A nanobody against a helical face of thermonuclease

The surface of thermonuclease that our nanobody covered was mostly helix, edged by a loop, with hydrophobic side chains lying among charged ones. Every structure and outcome here was computed, and none was checked by experiment.

The target sequence: MVKLYNYKAKVTKVIDGDTIDCDIDLGFNVHIFERFRLDGIDTPELTGADKEKGKEAKNIVTKELLNKEIAIETDKPLKTDKYGRWVATVYLDGVNYNETLLERGLAKKYGS

The starting nanobody: EVQLVESGGGLVQAGGSLRLSCVASGITLSRYDVAWYRQPPGNERDWVATILPKIPLYADSVKGRFTVSRDNAKNTLYLQMNSLEPEDTATYYCWDRNRQIWGQGTLVTVSS

Predicted structure:
């Protein structure tokens, strides 16, 4: 069955614990390069009072995702946040990675 | 009840070594991302090292000098600290992210 709004991608850079750069395979030998925020979650910031936890989170996500093949699921219609950043759900080896970060305490629900 | 108890701190001269232990009860350490943080006098807690189920991660300031490890049979996390510097003086804590629980800490003082 065709699964809409799902794309194969390779993580090319980890910006922080909830923001990644991807090389996205659209099929037909077409690739695009976009920055995604992990939808629905919020990792500690790399500045301010929580910066050390933010550094830890970034290092963990980098080790787990950098240079890995993932699947990206986007909303219909395609969604950006209020700052124009694309949002997505990341699947690593078939597992919802956004939810994994919540369960491990690396992230909290967005807006909490 | 979950408890984390650090030990092994003390006074050591620069260039020396110490091994810290963190004994856990009420949780199984092998299932979680467990971390060492340290709090220098008059400062906030800094990330030192995290052991993922598969691999260790380190803050830049301690790479090559510190080694984190886990003994699953003893439910104990270790931090081997080599080539200690006065800047490593701090209270060292282990931290369970999932439950947001800190140990009580063990003081390490590095004299020049």
């Amino acid at each position: 069955m065709v699964k809409l709004y799902n794309y194969k991608a390779k993580v090319t850079k980890v910006i922080d614990g909830d923001t990644i750069d991807c090389d996205i395979d659209l099929g037909f030998n077409v690739h695009i390069f976009e920055r995604f925020r992990l939808d629905g979650i919020d990792t500690p910031e790399l500045t301010g009072a929580d910066k050390e936890k933010g550094k830890e989170a970034k290092n963990i996500v980098t080790k787990e995702l950098l240079n890995k093949e993932i699947a990206i699921e986007t909303d219909k219609p395609l969604k950006t946040d209020k700052y124009g950043r694309w949002v997505a759900t990341v699947y690593l080896d078939g597992v919802n990675y956004n939810e994994t970060l919540l369960e491990r305490g690396l992230a909290k629900k967005y807006g909490s | 009840e979950v408890q984390l108890v650090e030990s092994g701190g003390g006074l050591v001269q620069a260039g020396g070594s110490l091994r810290l232990s963190c004994v856990a009860s009420g949780i199984t350490l092998s299932r979680y991302d467990v971390a060492w943080y340290r709090q220098p006098p008059g400062n906030e807690r800094d990330w030192v090292a995290t052991i993922l189920p598969k691999i260790p991660l380190y803050a830049d300031s301690v790479k090559g000098r510190f080694t984190v490890s886990r003994d699953n049979a003893k439910n104990t996390l270790y931090l081997q600290m080599n080539s200690l510097e006065p800047e490593d003086t701090a209270t060292y804590y282990c931290w369970d992210r999932n439950r947001q629980i800190w140990g009580q800490g063990t003081l390490v003082t590095v004299s020049s």

Numbering ran sequentially along each chain, without an antibody scheme. At the start, target Glu56 took hydrogen bonds from binder Tyr37 and Thr50 and a salt bridge from binder Arg97. Binder Asp33 paired with target Arg104, while binder Leu52 and Leu57 rested against target Ile60. Every swap was made in the binder's recognition loops, CDR1 to CDR3.

1. We began with p.Leu57Glu and p.Arg97His, a pair predicted to be very damaging. In CDR2, Leu57 had lain against target Ile60 and Lys63. In CDR3, Arg97 had bridged to target Glu56 and touched Gly105 and Leu106. The variant could not be placed reliably on the target, and neither swap could be blamed alone. The starting design stayed.

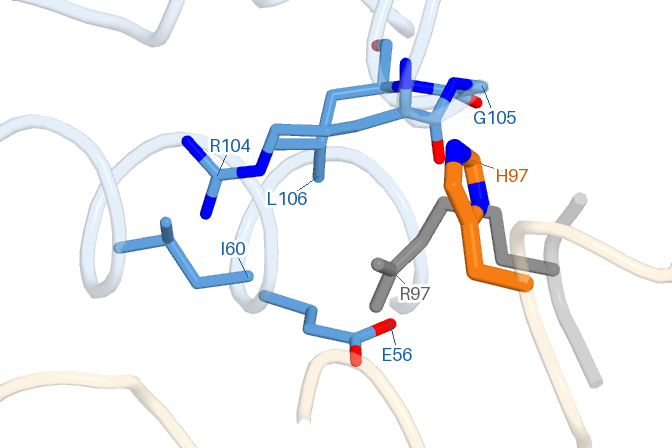
The p.Arg97His swap is overlaid on the earlier pose, old side chain gray and new orange, with target residues including Glu56, Gly105 and Leu106 blue. Each close-up shows one of several predicted models, with close polar atoms joined by dashes; some don't hold up in repeat predictions, and the text doesn't count them.

2. With p.Thr50Ile and p.Asn98Asp, predicted affinity fell sharply. Thr50 in CDR2 had hydrogen-bonded to target Glu56, and Asn98 in CDR3 to the backbone of target Glu103. No dependable complex emerged. Neither new side chain could donate a hydrogen bond, which offered a possible explanation.

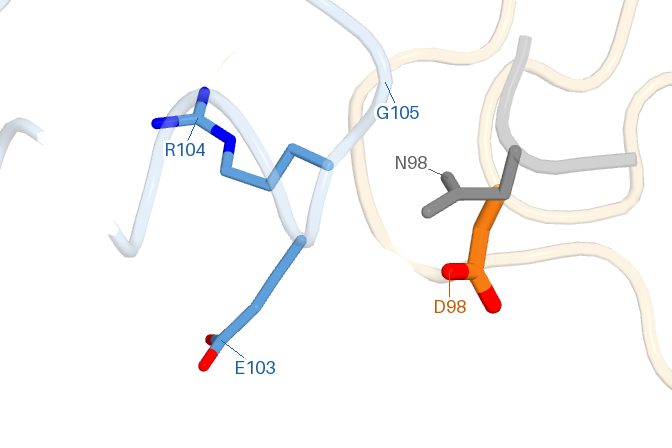
Here p.Asn98Asp is laid onto the earlier pose beside target Glu103, Arg104 and Gly105.

3. The single swap p.Asn98Pro was predicted to be helpful. Proline gave up the hydrogen bond to target Glu103 and stayed against Arg104, so the contacts did not explain the gain. Its ring may have steadied CDR3 by restricting the backbone. This became the best design so far.

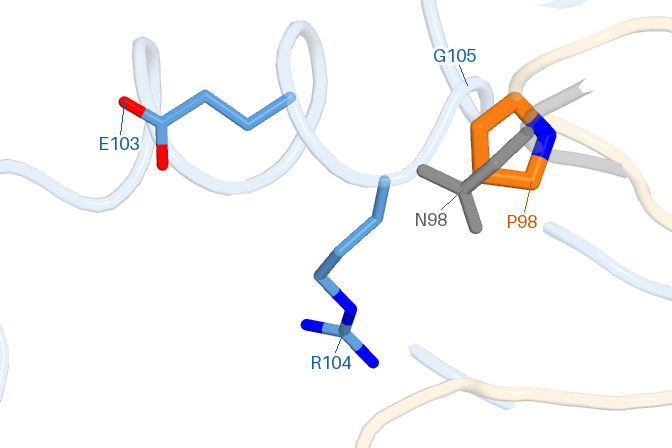
The p.Asn98Pro swap appears with target Glu103, Arg104 and Gly105.

4. A variant with p.Leu52Thr and p.Leu57Met, both in CDR2, was inferior by the score and was set aside. Leu52 had pressed against target Ile60 and Glu64, whereas threonine only grazed Glu64 and Arg104. Met57 kept leucine's contacts with target Ile60 and Lys63 but lost Asn59. Thinner hydrophobic cover over Ile60 was a plausible cost, though the swaps were not separated.

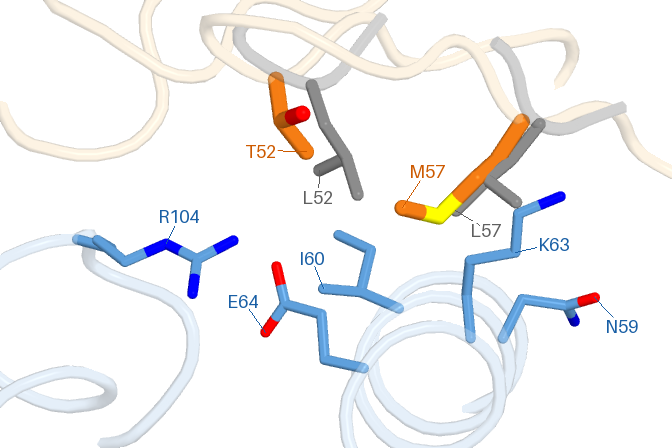
Both p.Leu57Met and p.Leu52Thr are shown among target Asn59, Ile60, Lys63, Glu64 and Arg104.

5. Next, p.Leu52Tyr was expected to reduce affinity greatly. Leucine had fitted against target Ile60 and Glu64, but tyrosine left the binding arrangement uncertain. The larger, rigid ring may have lacked room beside the helix.

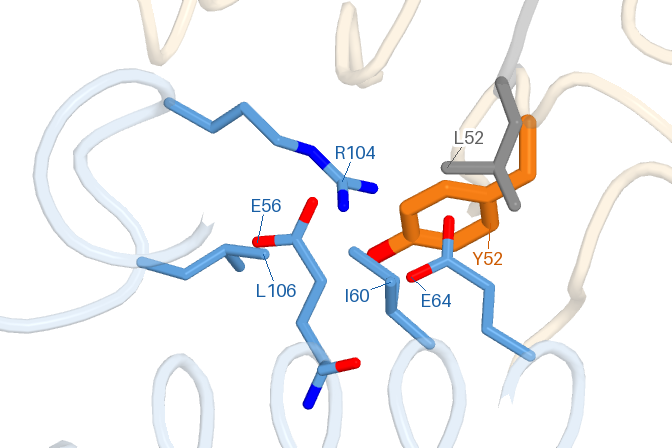
An overlay on the earlier pose shows p.Leu52Tyr with target Ile60, Glu64 and their neighbors.

6. Together, p.Lys54Asp and p.Arg97His were predicted to be advantageous. Position 54 in CDR2 made no lasting target contact before or after. His97 replaced the salt bridge to target Glu56 with a hydrogen bond and nestled against Glu56 and Leu106. Elsewhere, binder Gln100 gained a hydrogen bond to the backbone of target Gly105, and binder Trp102 met target Lys53, while binder Pro98 eased away from target Arg104. Neither swap earned sole credit, and both entered the best design so far. Histidine's acceptance here cast suspicion on Glu57 in the first variant, although the backgrounds differed.

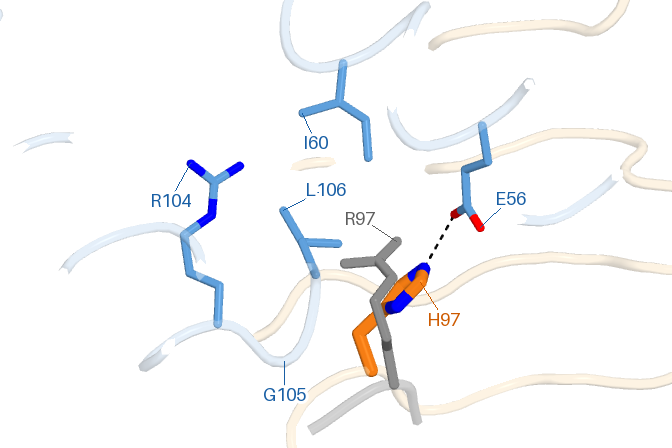
The p.Arg97His swap is drawn with target Glu56, Ile60, Arg104, Gly105 and Leu106.

7. With p.Leu57Lys, predicted affinity dropped steeply. Leucine had touched target Ile60 and Lys63, and the variant found no convincing placement. A positive charge would probably have been unwelcome beside a hydrophobic side chain and another lysine.

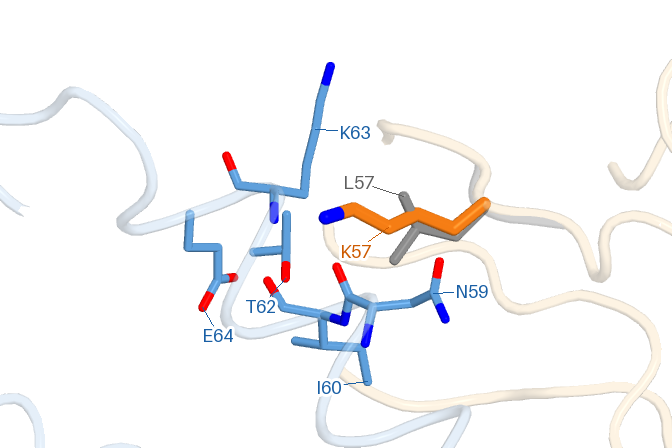
Here p.Leu57Lys is superimposed on the earlier pose near target Asn59, Ile60 and Lys63.

8. The swap p.His97Ala was predicted to be very harmful. Histidine had hydrogen-bonded to target Glu56 and leaned on Leu106. The new complex was too uncertain to read, but a methyl group could not supply that bond and probably left a gap.

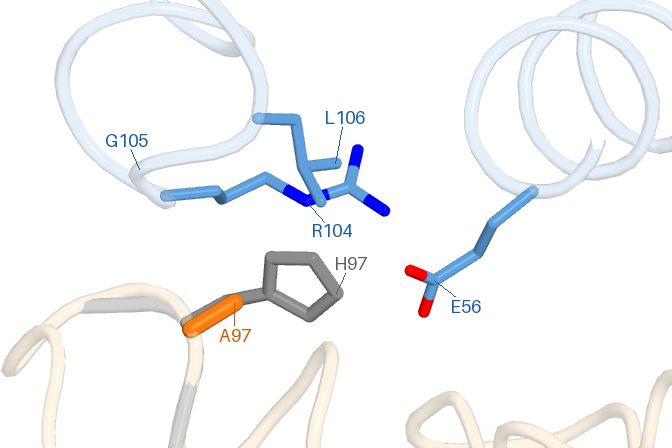
The earlier pose frames p.His97Ala with target Glu56, Arg104, Gly105 and Leu106.

9. In CDR1, p.Asp33Val was far inferior by the score. Valine still touched target Arg104, but aspartate's salt bridge to it was gone. This suggested that the arginine needed an opposite charge, and that touching it was not enough.

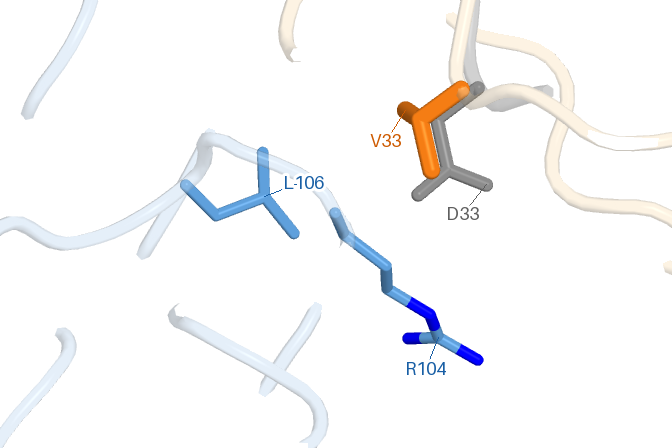
The p.Asp33Val swap is shown beside target Arg104 and Leu106.

10. Also in CDR1, p.Ala35Asn was expected to cut affinity severely. Alanine had only brushed target Glu56, and the variant gave no trustworthy pose. A lightly touching residue can still occupy a tight space, and asparagine may have crowded the binder side chains around that glutamate.

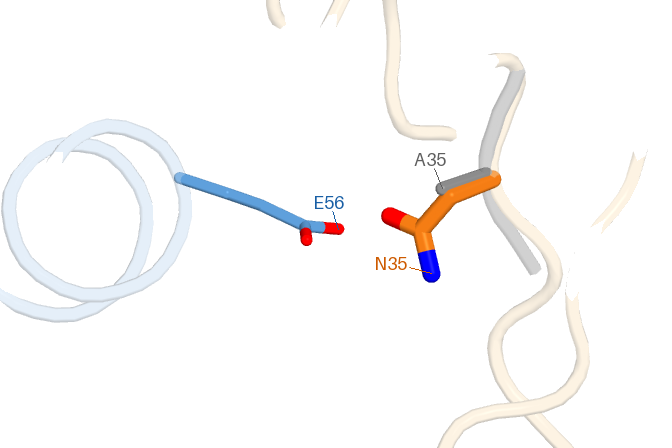
Here p.Ala35Asn is mapped onto the earlier pose next to target Glu56.

11. The pair p.Thr50Ala and p.Pro98Ile was predicted to be highly damaging. Thr50 had touched and hydrogen-bonded to target Glu56, while Pro98 had skimmed target Arg104 and Gly105. No reliable new contacts were available. Both variants lacking the Thr50 hydroxyl had now fared badly, but each also changed position 98, leaving the cause open.

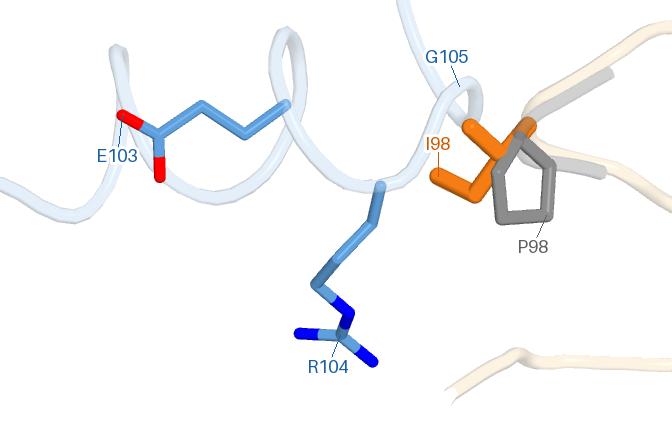
An overlay on the earlier pose places p.Pro98Ile by target Glu103, Arg104 and Gly105.

12. With p.Asp33Gly, predicted affinity fell a long way. Glycine removed the side chain that had paired with target Arg104, and the binder's position became uncertain. Added loop flexibility may have contributed, but the lost charge was what this swap shared with valine.

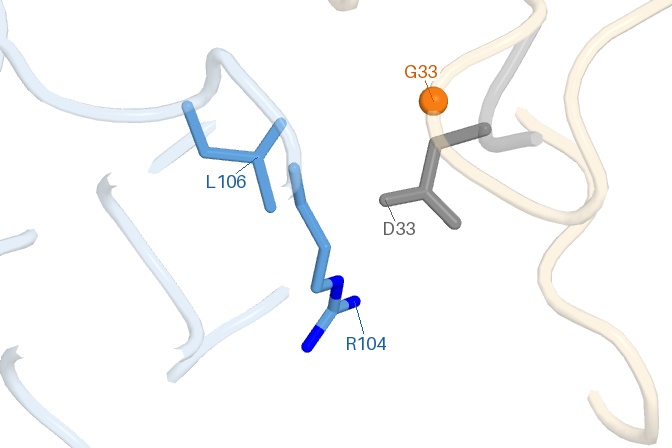
The p.Asp33Gly swap is set on the earlier pose with target Arg104 and Leu106.

13. Combining p.Ala35Val with p.Tyr58Leu gave a variant far inferior by the score. Ala35 had made only glancing contact with target Glu56, as had Tyr58 in CDR2 with target Asn59. Those contacts explained little, and no credible complex was obtained. Crowding at position 35 would fit the asparagine result, though losing the aromatic ring could also have mattered.

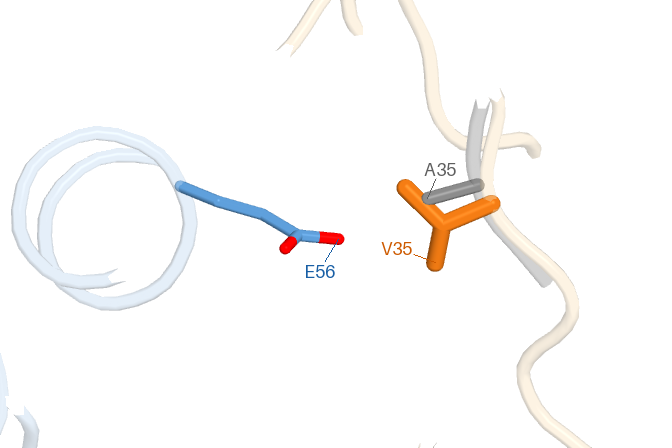
Here p.Ala35Val is overlaid on the earlier pose beside target Glu56.

14. The swaps p.Leu57Trp and p.His97Lys were expected to reduce affinity substantially. Leu57 had met target Ile60 and Lys63, and His97 target Glu56 and Leu106. Lysine could in principle have paired with the glutamate, yet the variant had no well-defined placement. Tryptophan's bulk, the loss of histidine's ring, or both may have been responsible.

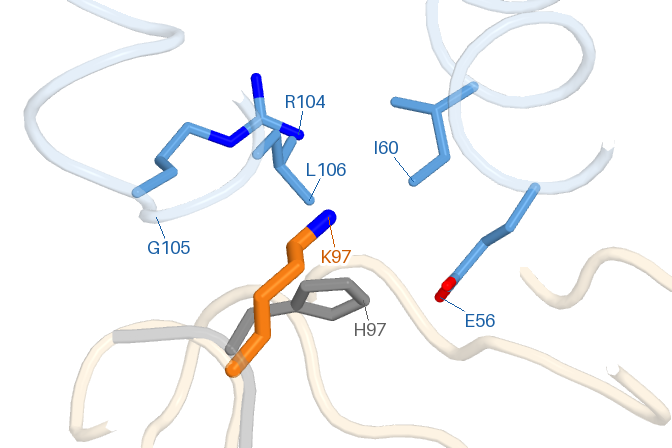
The earlier pose frames p.His97Lys with target Glu56, Leu106 and nearby residues.

15. A variant carrying p.Asp33Asn and p.His97Tyr was predicted to be severely harmful. Asp33 had bridged to target Arg104 and His97 had bonded to target Glu56, but their replacements could not be located with confidence. Asparagine kept roughly the shape of aspartate without its charge, and tyrosine may have been too long. Either could have caused the decline.

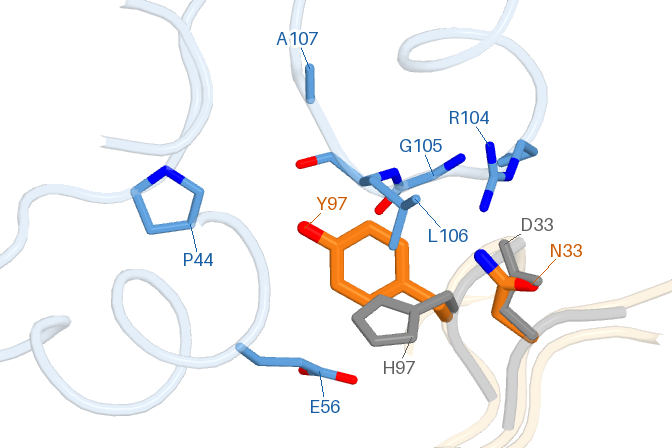
Both p.His97Tyr and p.Asp33Asn are laid onto the earlier pose near target Glu56, Arg104 and Leu106.

16. With p.Ile55Gln and p.Leu57Val, both in CDR2, predicted affinity rose. Ile55 had simply rested on target Lys63, whereas glutamine hydrogen-bonded to it, an amide being a natural partner for lysine's charged tip. The shorter Val57 kept contact with target Lys63 and lost Ile60. Binder Asp33 gained packing against target Arg104 and Leu106, and binder His97 a hydrogen bond to the backbone of target Gly105. Meanwhile, binder Thr50 and Leu52 lost packing against target Glu56 and Glu64, respectively. The interface seemed to have resettled, and both swaps were kept, their separate contributions unknown.

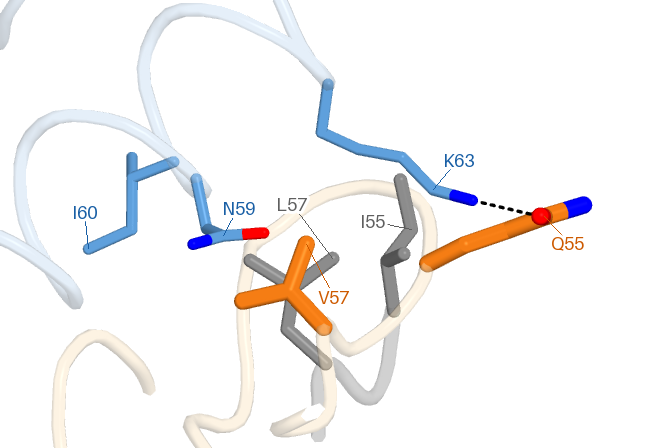
The swaps p.Leu57Val and p.Ile55Gln appear with target Asn59, Ile60 and Lys63.

That variant was the best overall, far superior to the start by the score and with a confidently modeled interface. It carried p.Lys54Asp, p.Ile55Gln, p.Leu57Val, p.Arg97His and p.Asn98Pro.

Its sequence: EVQLVESGGGLVQAGGSLRLSCVASGITLSRYDVAWYRQPPGNERDWVATILPDQPVYADSVKGRFTVSRDNAKNTLYLQMNSLEPEDTATYYCWDHPRQIWGQGTLVTVSS

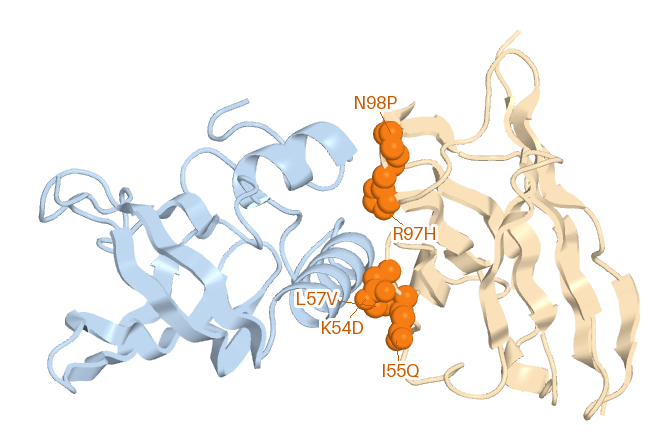
The whole final complex shows the target in pale blue and the binder in pale orange, with side chains that differ from the start as orange spheres.

So what did this target want from a binder? The predictions favored an acidic side chain at binder position 33, facing target Arg104, and hydrogen-bond donors around target Glu56, supplied by Tyr37, Thr50 and His97. Binder Trp47, Trp95 and Trp102 added aromatic packing along the helix, although, like Tyr37, they were never varied. In CDR2, the predictions favored leucine at 52 over target Ile60, and glutamine at 55 together with a modest aliphatic residue at 57 beside target Lys63. They also preferred a small alanine at 35 and proline at 98.

They argued against removing the charge at 33, trimming 97 to alanine, enlarging 35 or 52, and putting a charge, particularly lysine, at 57. Losing the hydroxyl at 50 also looked costly, though that warning rested only on paired swaps.